# Substitutions in a minibinder designed against a Chloroflexota response regulator

The target was a response regulator transcription factor from Chloroflexota, possibly just one domain of the protein.

Target sequence: MARAEAVLRRVKGKVQQVLTRGAITLNETTGAVTVDDEPVALSQAQMALLATFMRHPNQVLTREQLISLTFSNDFEGFDRAIDSQIARLRKQINRDGREPIQTVYGAGYRFVSEDA

Starting binder, 70 residues: SPSPVEQFKEIVRAEGLSAEAYIRRRRELRARLGPEDRRAIREVARKMLIFMGDLNPDLRELFEAVIADQ

A model of the two together, with the target as the first chain:
Amino acid sequence: MARAEAVLRRVKGKVQQVLTRGAITLNETTGAVTVDDEPVALSQAQMALLATFMRHPNQVLTREQLISLTFSNDFEGFDRAIDSQIARLRKQINRDGREPIQTVYGAGYRFVSEDA
Amino acid sequence: SPSPVEQFKEIVRAEGLSAEAYIRRRRELRARLGPEDRRAIREVARKMLIFMGDLNPDLRELFEAVIADQ
């Protein structure tokens, strides 16, 4: 499995896209997410946000960029909803001493990854 | 003179409404719109359901009603 890139592999004639960053693995085909190899339940919005962050490691993304990359440009001005979704996502993926999504005060959010 | 999509977004931004109150405001808006604007708002509601439907059950009910063209 590639340590920093999405891995495409054929499983029973289907192409799967698996993203791995540190302890987090996301299968975009099935929606399965693990942290430290343990399953984590995410909503569709939270899974989509996680995928966006994992595809832009170490990049500061504004709330507008997160909404636009993940959902739709139509949702300009719904910053509270994006903050709520990120708070819920953090609750599911944070572990003791590891908080992969960081707030960048005054700017937005960043997914911290050692392998980018 | 906000666009129909902007008027729908304004309904969504209202705080503290019941599902029934959201849907009533949406029906009032819908009654003034033609088919293209109604379709545009349904597409926005589908995206909003994914984006924020799990955050507020009254808004979730609004989005579902809009998608069903209620």

The target site was mostly helical, combining hydrophobic residues (Phe71, Phe75, Ala81, Ile82) with polar and charged ones (Gln44, Asp74, Arg80, Gln85, Arg88). A loop contributed Glu76 and Phe78. The binder faced it with helices 1 and 3.

All structures and binding effects here came from calculation, not experiment. Each step made two substitutions in the parent, the best binder up to that point, so neither could be judged alone.

## 1. Met48Phe and Phe51Val

In binder helix 3, Met48 lay against target Phe75 and Phe78, while Phe51 contacted target Phe71, Phe75, Phe78, Ala81 and Ile82. The pair was predicted to strengthen binding and became the parent.

Phe48 kept both aromatic neighbors and added target Asp74. Val51 retained Phe71, Phe75 and a backbone hydrogen bond to target Gln85, and binder Met52 gained Phe75. Moving the ring from position 51 to 48 may have fitted the target's aromatic cluster better.

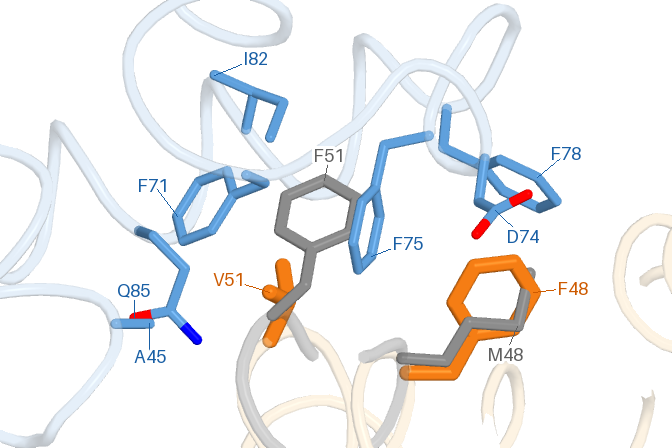
Met48Phe and Phe51Val near target Phe71, Phe75 and Phe78, with old side chains gray, new ones orange and target residues blue. Dashes in these pictures mark polar contacts in a single prediction; the text follows the consensus of the predictions, so the two can differ.

## 2. Arg13Val and Lys47Arg

Arg13, in helix 1, touched target Phe78 and hydrogen-bonded to the Glu76 backbone. Lys47, in helix 3, contacted target Phe75 and formed a salt bridge with Asp74. The calculation strongly disfavored the variant and could not place it reliably. Position 47 stayed positive, but valine probably lacked arginine's reach toward the target loop.

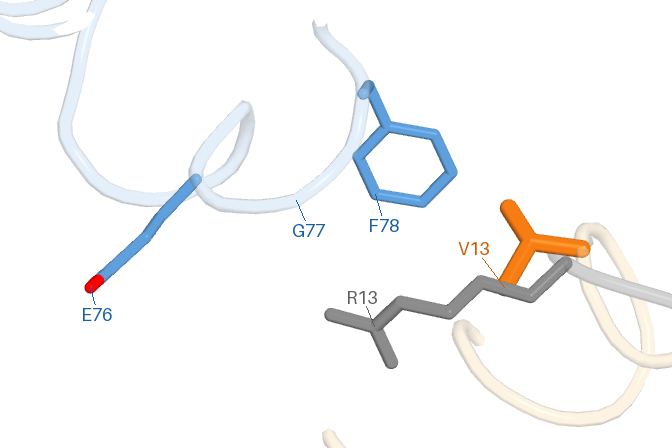
Arg13Val, overlaid on the parent's pose, near target Glu76 and Phe78.

## 3. Val5Arg and Arg13Ile

In helix 1, Val5 only grazed target Asp74, while Arg13 engaged Glu76 and Phe78. Predicted binding was greatly impaired, and the binding mode was uncertain. A new arginine near the acidic Asp74 apparently did not compensate for the one removed.

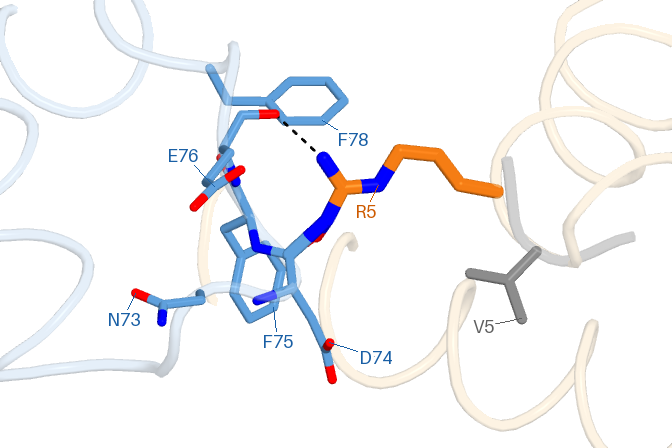
Val5Arg beside target Asp74, Phe75 and Glu76.

## 4. Asp54Thr and Leu55Asn

In helix 3, Asp54 hydrogen-bonded to target Gln85 and formed a salt bridge with Arg88. Leu55 rested on target Ala81, Ser84, Gln85 and Arg88. This design ranked far lower, with no dependable pose. Losing a complementary charge and a hydrophobic side chain together probably loosened this end of the interface.

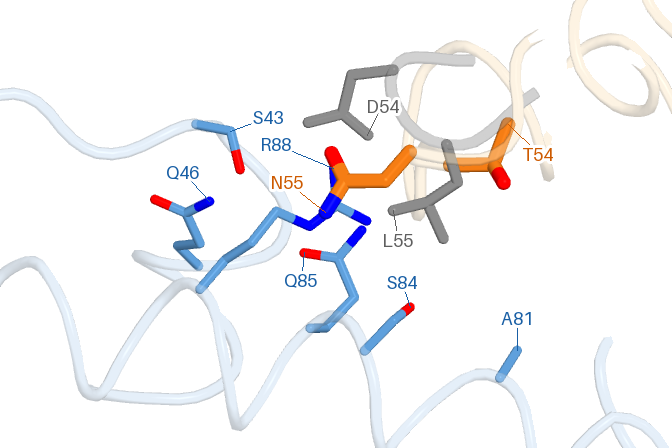
Asp54Thr and Leu55Asn near target Ala81, Gln85 and Arg88.

## 5. Val44Lys and Ile50Trp

Val44 touched target Asp74, and Ile50 touched target Gln44 and Ala45, both from helix 3. The substitutions were predicted to weaken binding substantially. Yet Lys44 formed a salt bridge with Asp74, and Trp50 added target Phe71 to the existing neighbors. These contacts did not explain the decline.

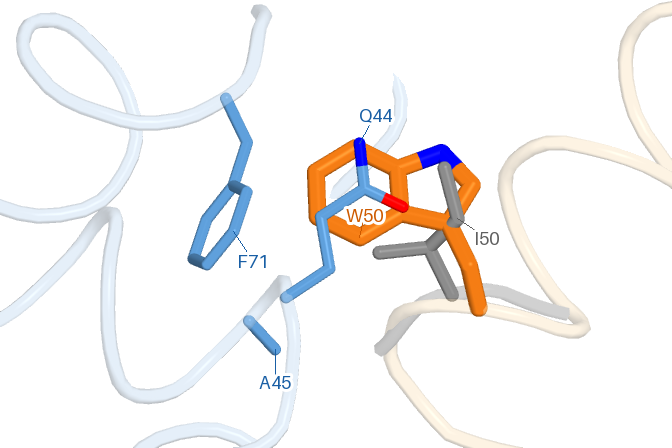
Ile50Trp with target Gln44, Ala45 and Phe71.

## 6. Val51Phe and Leu55Gly

Val51 sat against target Phe71 and Phe75, and Leu55 covered the target helix from Ala81 to Arg88. The result ranked well below the parent.

Phe51 reached more widely, including to target Ile67 and Ile82, but Gly55 scarcely met Arg88. Binder Arg13, Phe48 and Met52 each lost an interaction. Glycine likely sacrificed packing and helix stability, and the ring may have displaced its neighbors.

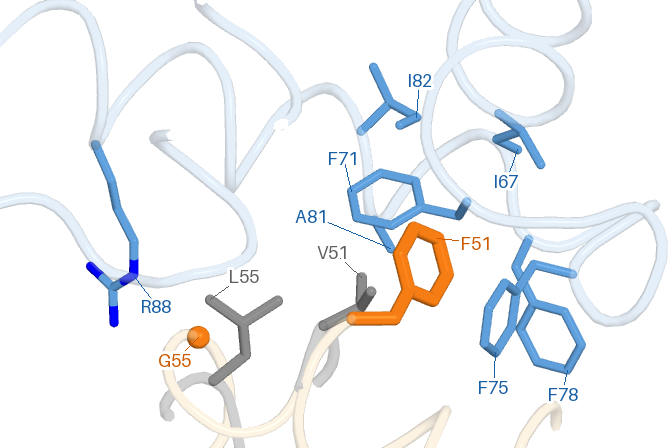
Val51Phe and Leu55Gly with target Phe71, Phe75, Ile82 and Arg88.

## 7. Phe48Leu and Val51Met

Phe48 contacted target Asp74, Phe75 and Phe78, next to Val51 on Phe71 and Phe75. The calculation disfavored the pair, though not severely.

Met51 extended to target Phe78 and Ile82, while Leu48 lost Asp74. Binder Lys47 lost its salt bridge, and Lys9 gained the Phe75 contact that Met52 lost. These flexible hydrophobic side chains may have filled the site less precisely.

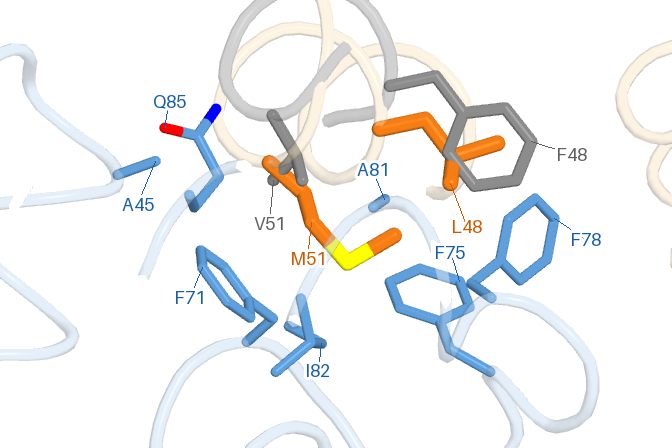
Phe48Leu and Val51Met among target Phe71, Phe75, Phe78 and Ile82.

## 8. Ile50Asp and Leu55Gly

Ile50 lay on target Gln44 and Ala45, and Leu55 on Ala81, Ser84, Gln85 and Arg88. Replacing them was predicted to be highly damaging, and no convincing complex emerged. Neither aspartate nor glycine offers much nonpolar surface, which plausibly cost packing at both sites.

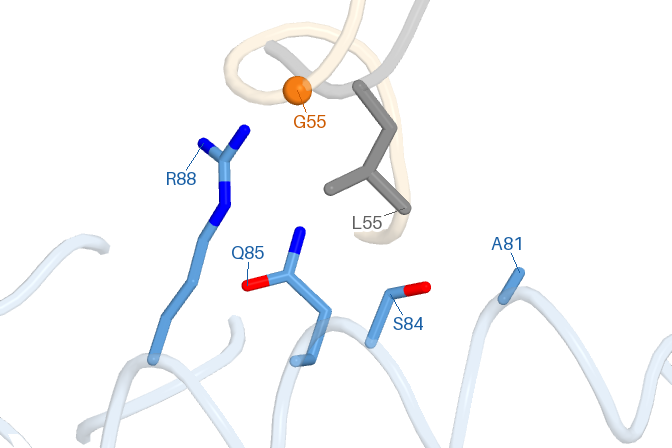
Leu55Gly, superimposed on the parent's pose, near target Ala81, Ser84, Gln85 and Arg88.

## 9. Val44Ile and Val51Thr

Val44 bordered target Asp74, and Val51 met Phe71 and Phe75. Binding was predicted to weaken sharply.

Both new side chains kept those neighbors, but the backbone hydrogen bond from position 51 to target Gln85 disappeared, as did binder Phe48's contact with Asp74. Threonine resembles valine in shape, but its hydroxyl may have been poorly accommodated against aromatic rings.

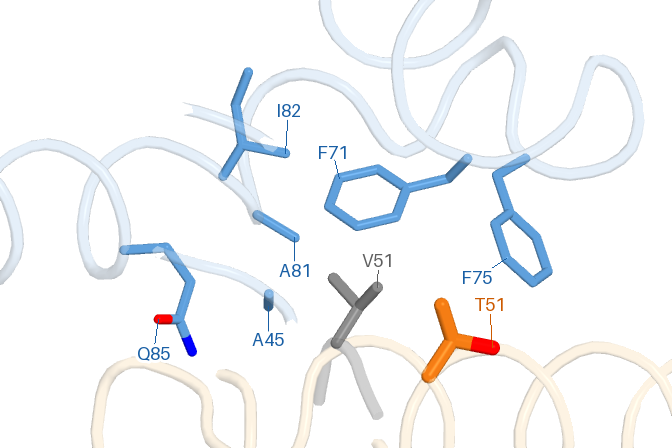
Val51Thr near target Phe71, Phe75 and Gln85.

## 10. Phe48Ile and Val51Ile

Between them, Phe48 and Val51 covered target Phe71, Asp74, Phe75 and Phe78. The double isoleucine variant ranked much lower and had no reliable pose. Both positions remained hydrophobic, suggesting that shape also mattered.

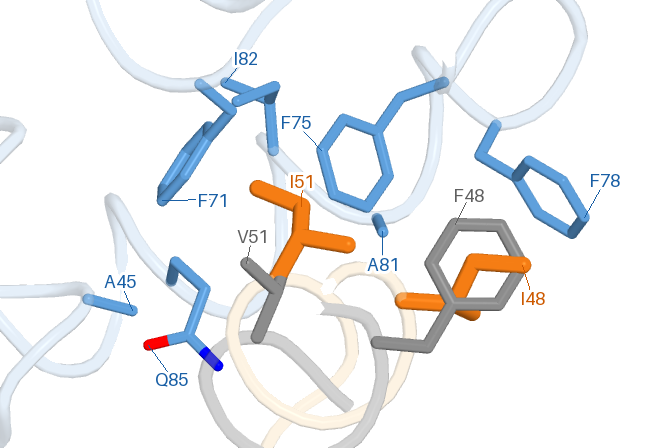
Phe48Ile and Val51Ile facing target Phe71, Phe75 and Phe78.

## 11. Arg13Trp and Lys47Gln

Arg13 engaged target Glu76 and Phe78, while Lys47 engaged Asp74 and Phe75. The pair was heavily disfavored by the calculation, which left the binder's position unresolved. Two positive charges were removed near an acidic stretch, and rigid tryptophan may have been a poor substitute for arginine's flexible chain.

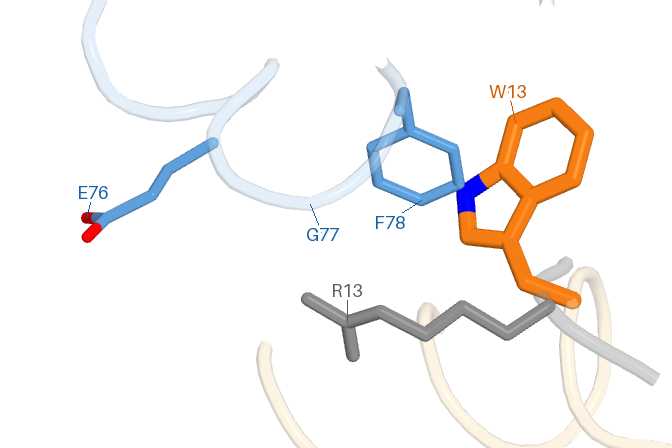
Arg13Trp, placed on the parent's pose, beside target Glu76, Gly77 and Phe78.

## 12. Lys9His and Glu15Asp

Lys9, in helix 1, touched target Asp74 and Phe78 and hydrogen-bonded to the Asp74 backbone. Glu15, in a binder loop, formed a salt bridge with target Arg80. A large loss of binding was predicted, without a trustworthy pose. Both replacements were shorter and may have failed to reach their partners.

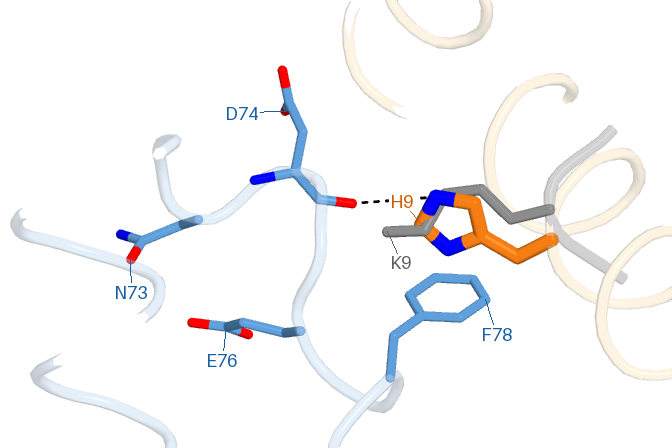
Lys9His near target Asp74, Glu76 and Phe78.

## 13. Lys9Arg and Val51Ala

Lys9 bridged target Asp74 and Phe78, and Val51 adjoined Phe71 and Phe75. The variant fell far down the ranking and could not be positioned with confidence. Alanine may have left a cavity, while arginine kept lysine's charge but changed its hydrogen-bonding geometry.

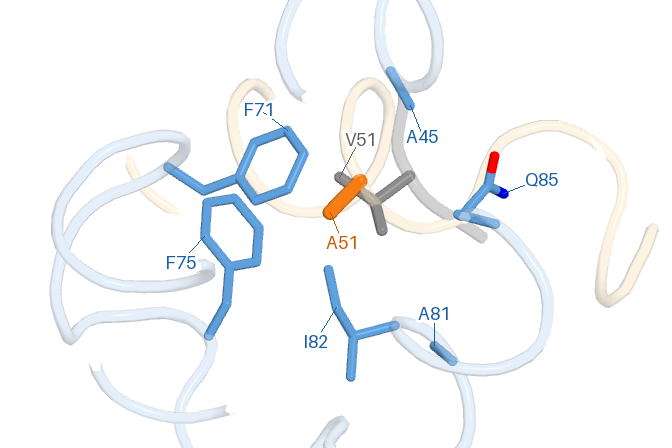
Val51Ala opposite target Phe71, Phe75 and Ile82.

## 14. Arg13Ala and Phe48Tyr

Both original residues touched target Phe78, with Arg13 also reaching Glu76 and Phe48 reaching Asp74 and Phe75. The substitutions were predicted to impair binding severely.

Ala13 made no consistent contact, and Tyr48 kept only Phe78. Binder Lys9 lost its hydrogen bond and its Phe78 contact, and Met52 lost Phe75. Truncation and an added hydroxyl together seem to have unsettled packing around the target loop.

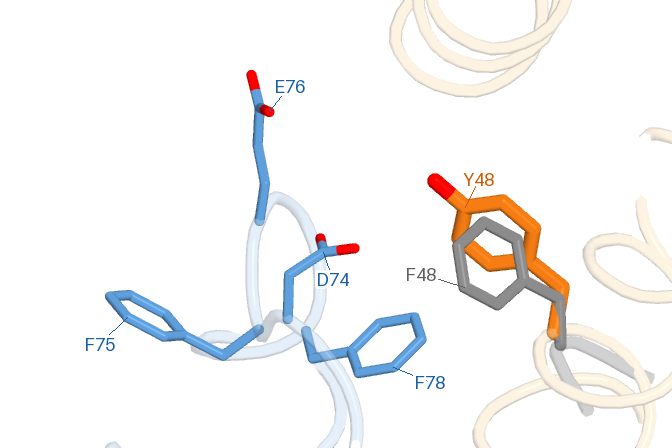
Phe48Tyr with target Asp74, Phe75 and Phe78.

## 15. Glu15Met and Ile50Glu

Glu15 paired with target Arg80, and Ile50 contacted Gln44 and Ala45. The calculation ranked this design far lower and gave no credible arrangement. Methionine could not form the salt bridge, and glutamate put charge at a packing position, so either may have contributed.

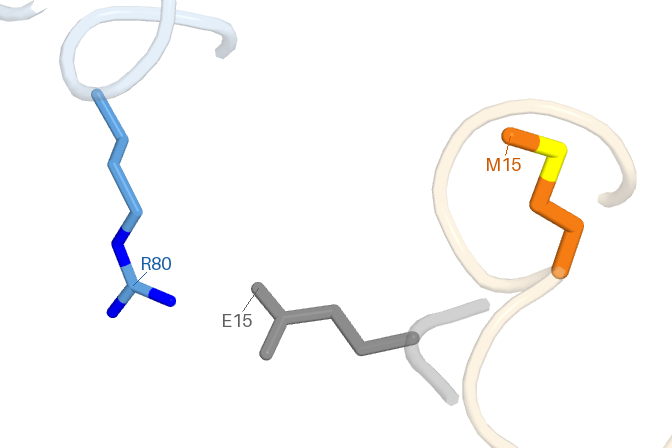
Glu15Met, mapped onto the parent's pose, near target Arg80.

## 16. Lys9Met and Arg13His

Lys9 and Arg13 flanked target Phe78 and hydrogen-bonded to the backbones of Asp74 and Glu76, respectively. Their replacement was predicted to be very damaging, and the pose was uncertain. Helix 1 probably suffered from losing two long, positive hydrogen-bond donors.

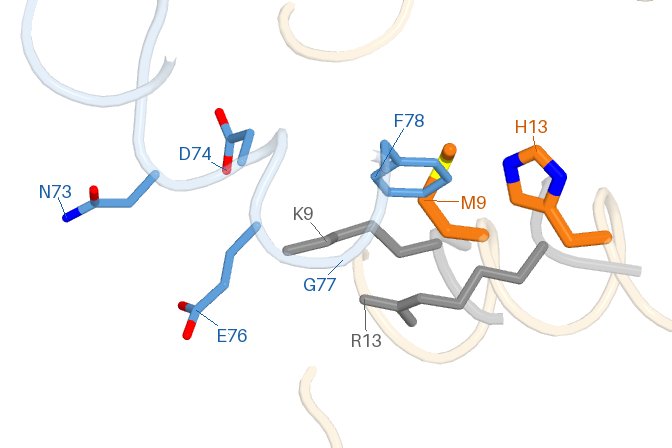
Lys9Met and Arg13His, overlaid on the parent's pose, near target Asp74, Glu76 and Phe78.

## 17. Arg26Gln and Lys47Ile

Arg26, in helix 2, had no persistent target contact. Lys47 touched target Phe75 and formed the salt bridge with Asp74. The pair was predicted to improve binding and was carried forward as the parent.

Gln26 also lacked steady contact, and Ile47 lay against target Ser72. Binder Lys9 took over the Glu76 backbone hydrogen bond from Arg13, and Phe48 lost Asp74. The salt bridge was therefore dispensable here. Compact nonpolar packing may have helped, although an indirect effect of Gln26 could not be excluded.

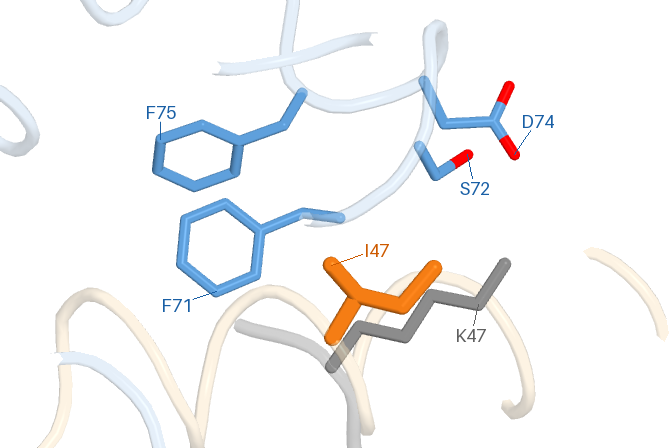
Lys47Ile near target Ser72, Asp74 and Phe75.

## 18. Arg13Ile and Val44Tyr

In the new parent, Arg13 touched only target Phe78, and Val44 touched Asp74. The variant was strongly disfavored, with no well-defined binding mode. Arginine may have contributed through charge or contact with the ring even without its hydrogen bond, or tyrosine may have been too bulky.

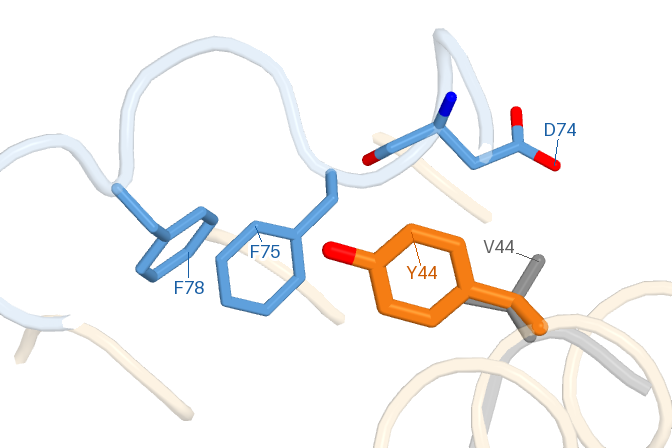
Val44Tyr, superimposed on the parent's pose, beside target Asp74, Phe75 and Phe78.

## 19. Ile50Ala and Val51Phe

Ile50 contacted target Gln44 and Ala45, and Val51 contacted Phe71 and Phe75. Predicted binding weakened considerably.

Ala50 merely brushed target Ala45 and Gln85, while Phe51 added Ala81, Ile82 and Gln85. Binder Arg13 regained the Glu76 hydrogen bond and Ile47 gained Phe75, but Lys9 lost Glu76 and Phe78, and Met52 lost Phe75. As in step 6, a ring at 51 may have disturbed neighboring packing while another hydrophobic contact was cut back.

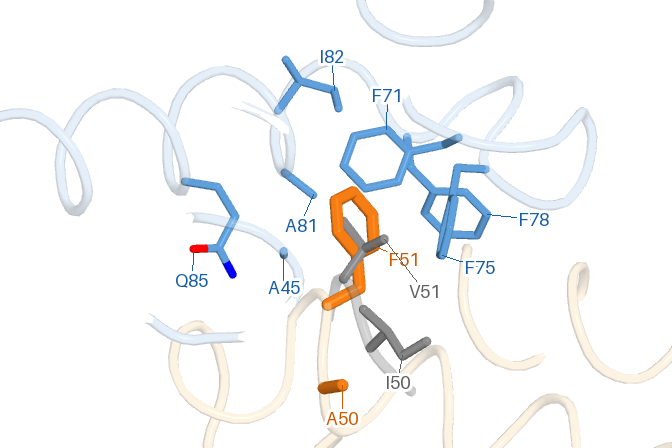
Ile50Ala and Val51Phe with target Ala45, Phe71, Phe75 and Ile82.

## The best design and the target's preferences

The best design, from step 17, carried Arg26Gln, Lys47Ile, Met48Phe and Phe51Val. It ranked far above the start, and its interface was predicted with confidence.

Final binder: SPSPVEQFKEIVRAEGLSAEAYIRRQRELRARLGPEDRRAIREVARIFLIVMGDLNPDLRELFEAVIADQ

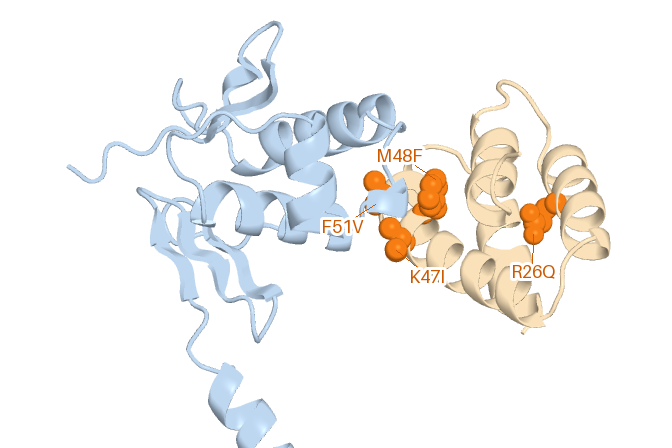
The final complex, with the target pale blue, the binder pale orange and side chains differing from the start as orange spheres.

The predictions favored a closely fitted hydrophobic face on binder helix 3. Phe48, the small Val51 and Met52 covered the target's three phenylalanines, flanked by Val44, Ile47, Ile50 and Leu55. On helix 1, long, positive Lys9 and Arg13 joined Val12 around target Phe78, with Lys9 bonding to the target backbone. Acidic binder residues Glu15 and Asp54 matched target Arg80 and Arg88.

Within the limits of paired substitutions, the calculations argued against replacing Lys9 or Arg13, removing either acidic partner, adding hydroxyls at 48 or 51, and putting tiny or polar residues at 50 or 55. With phenylalanine at 48, they favored valine at 51 over every larger or smaller residue tried, even those that touched more of the target.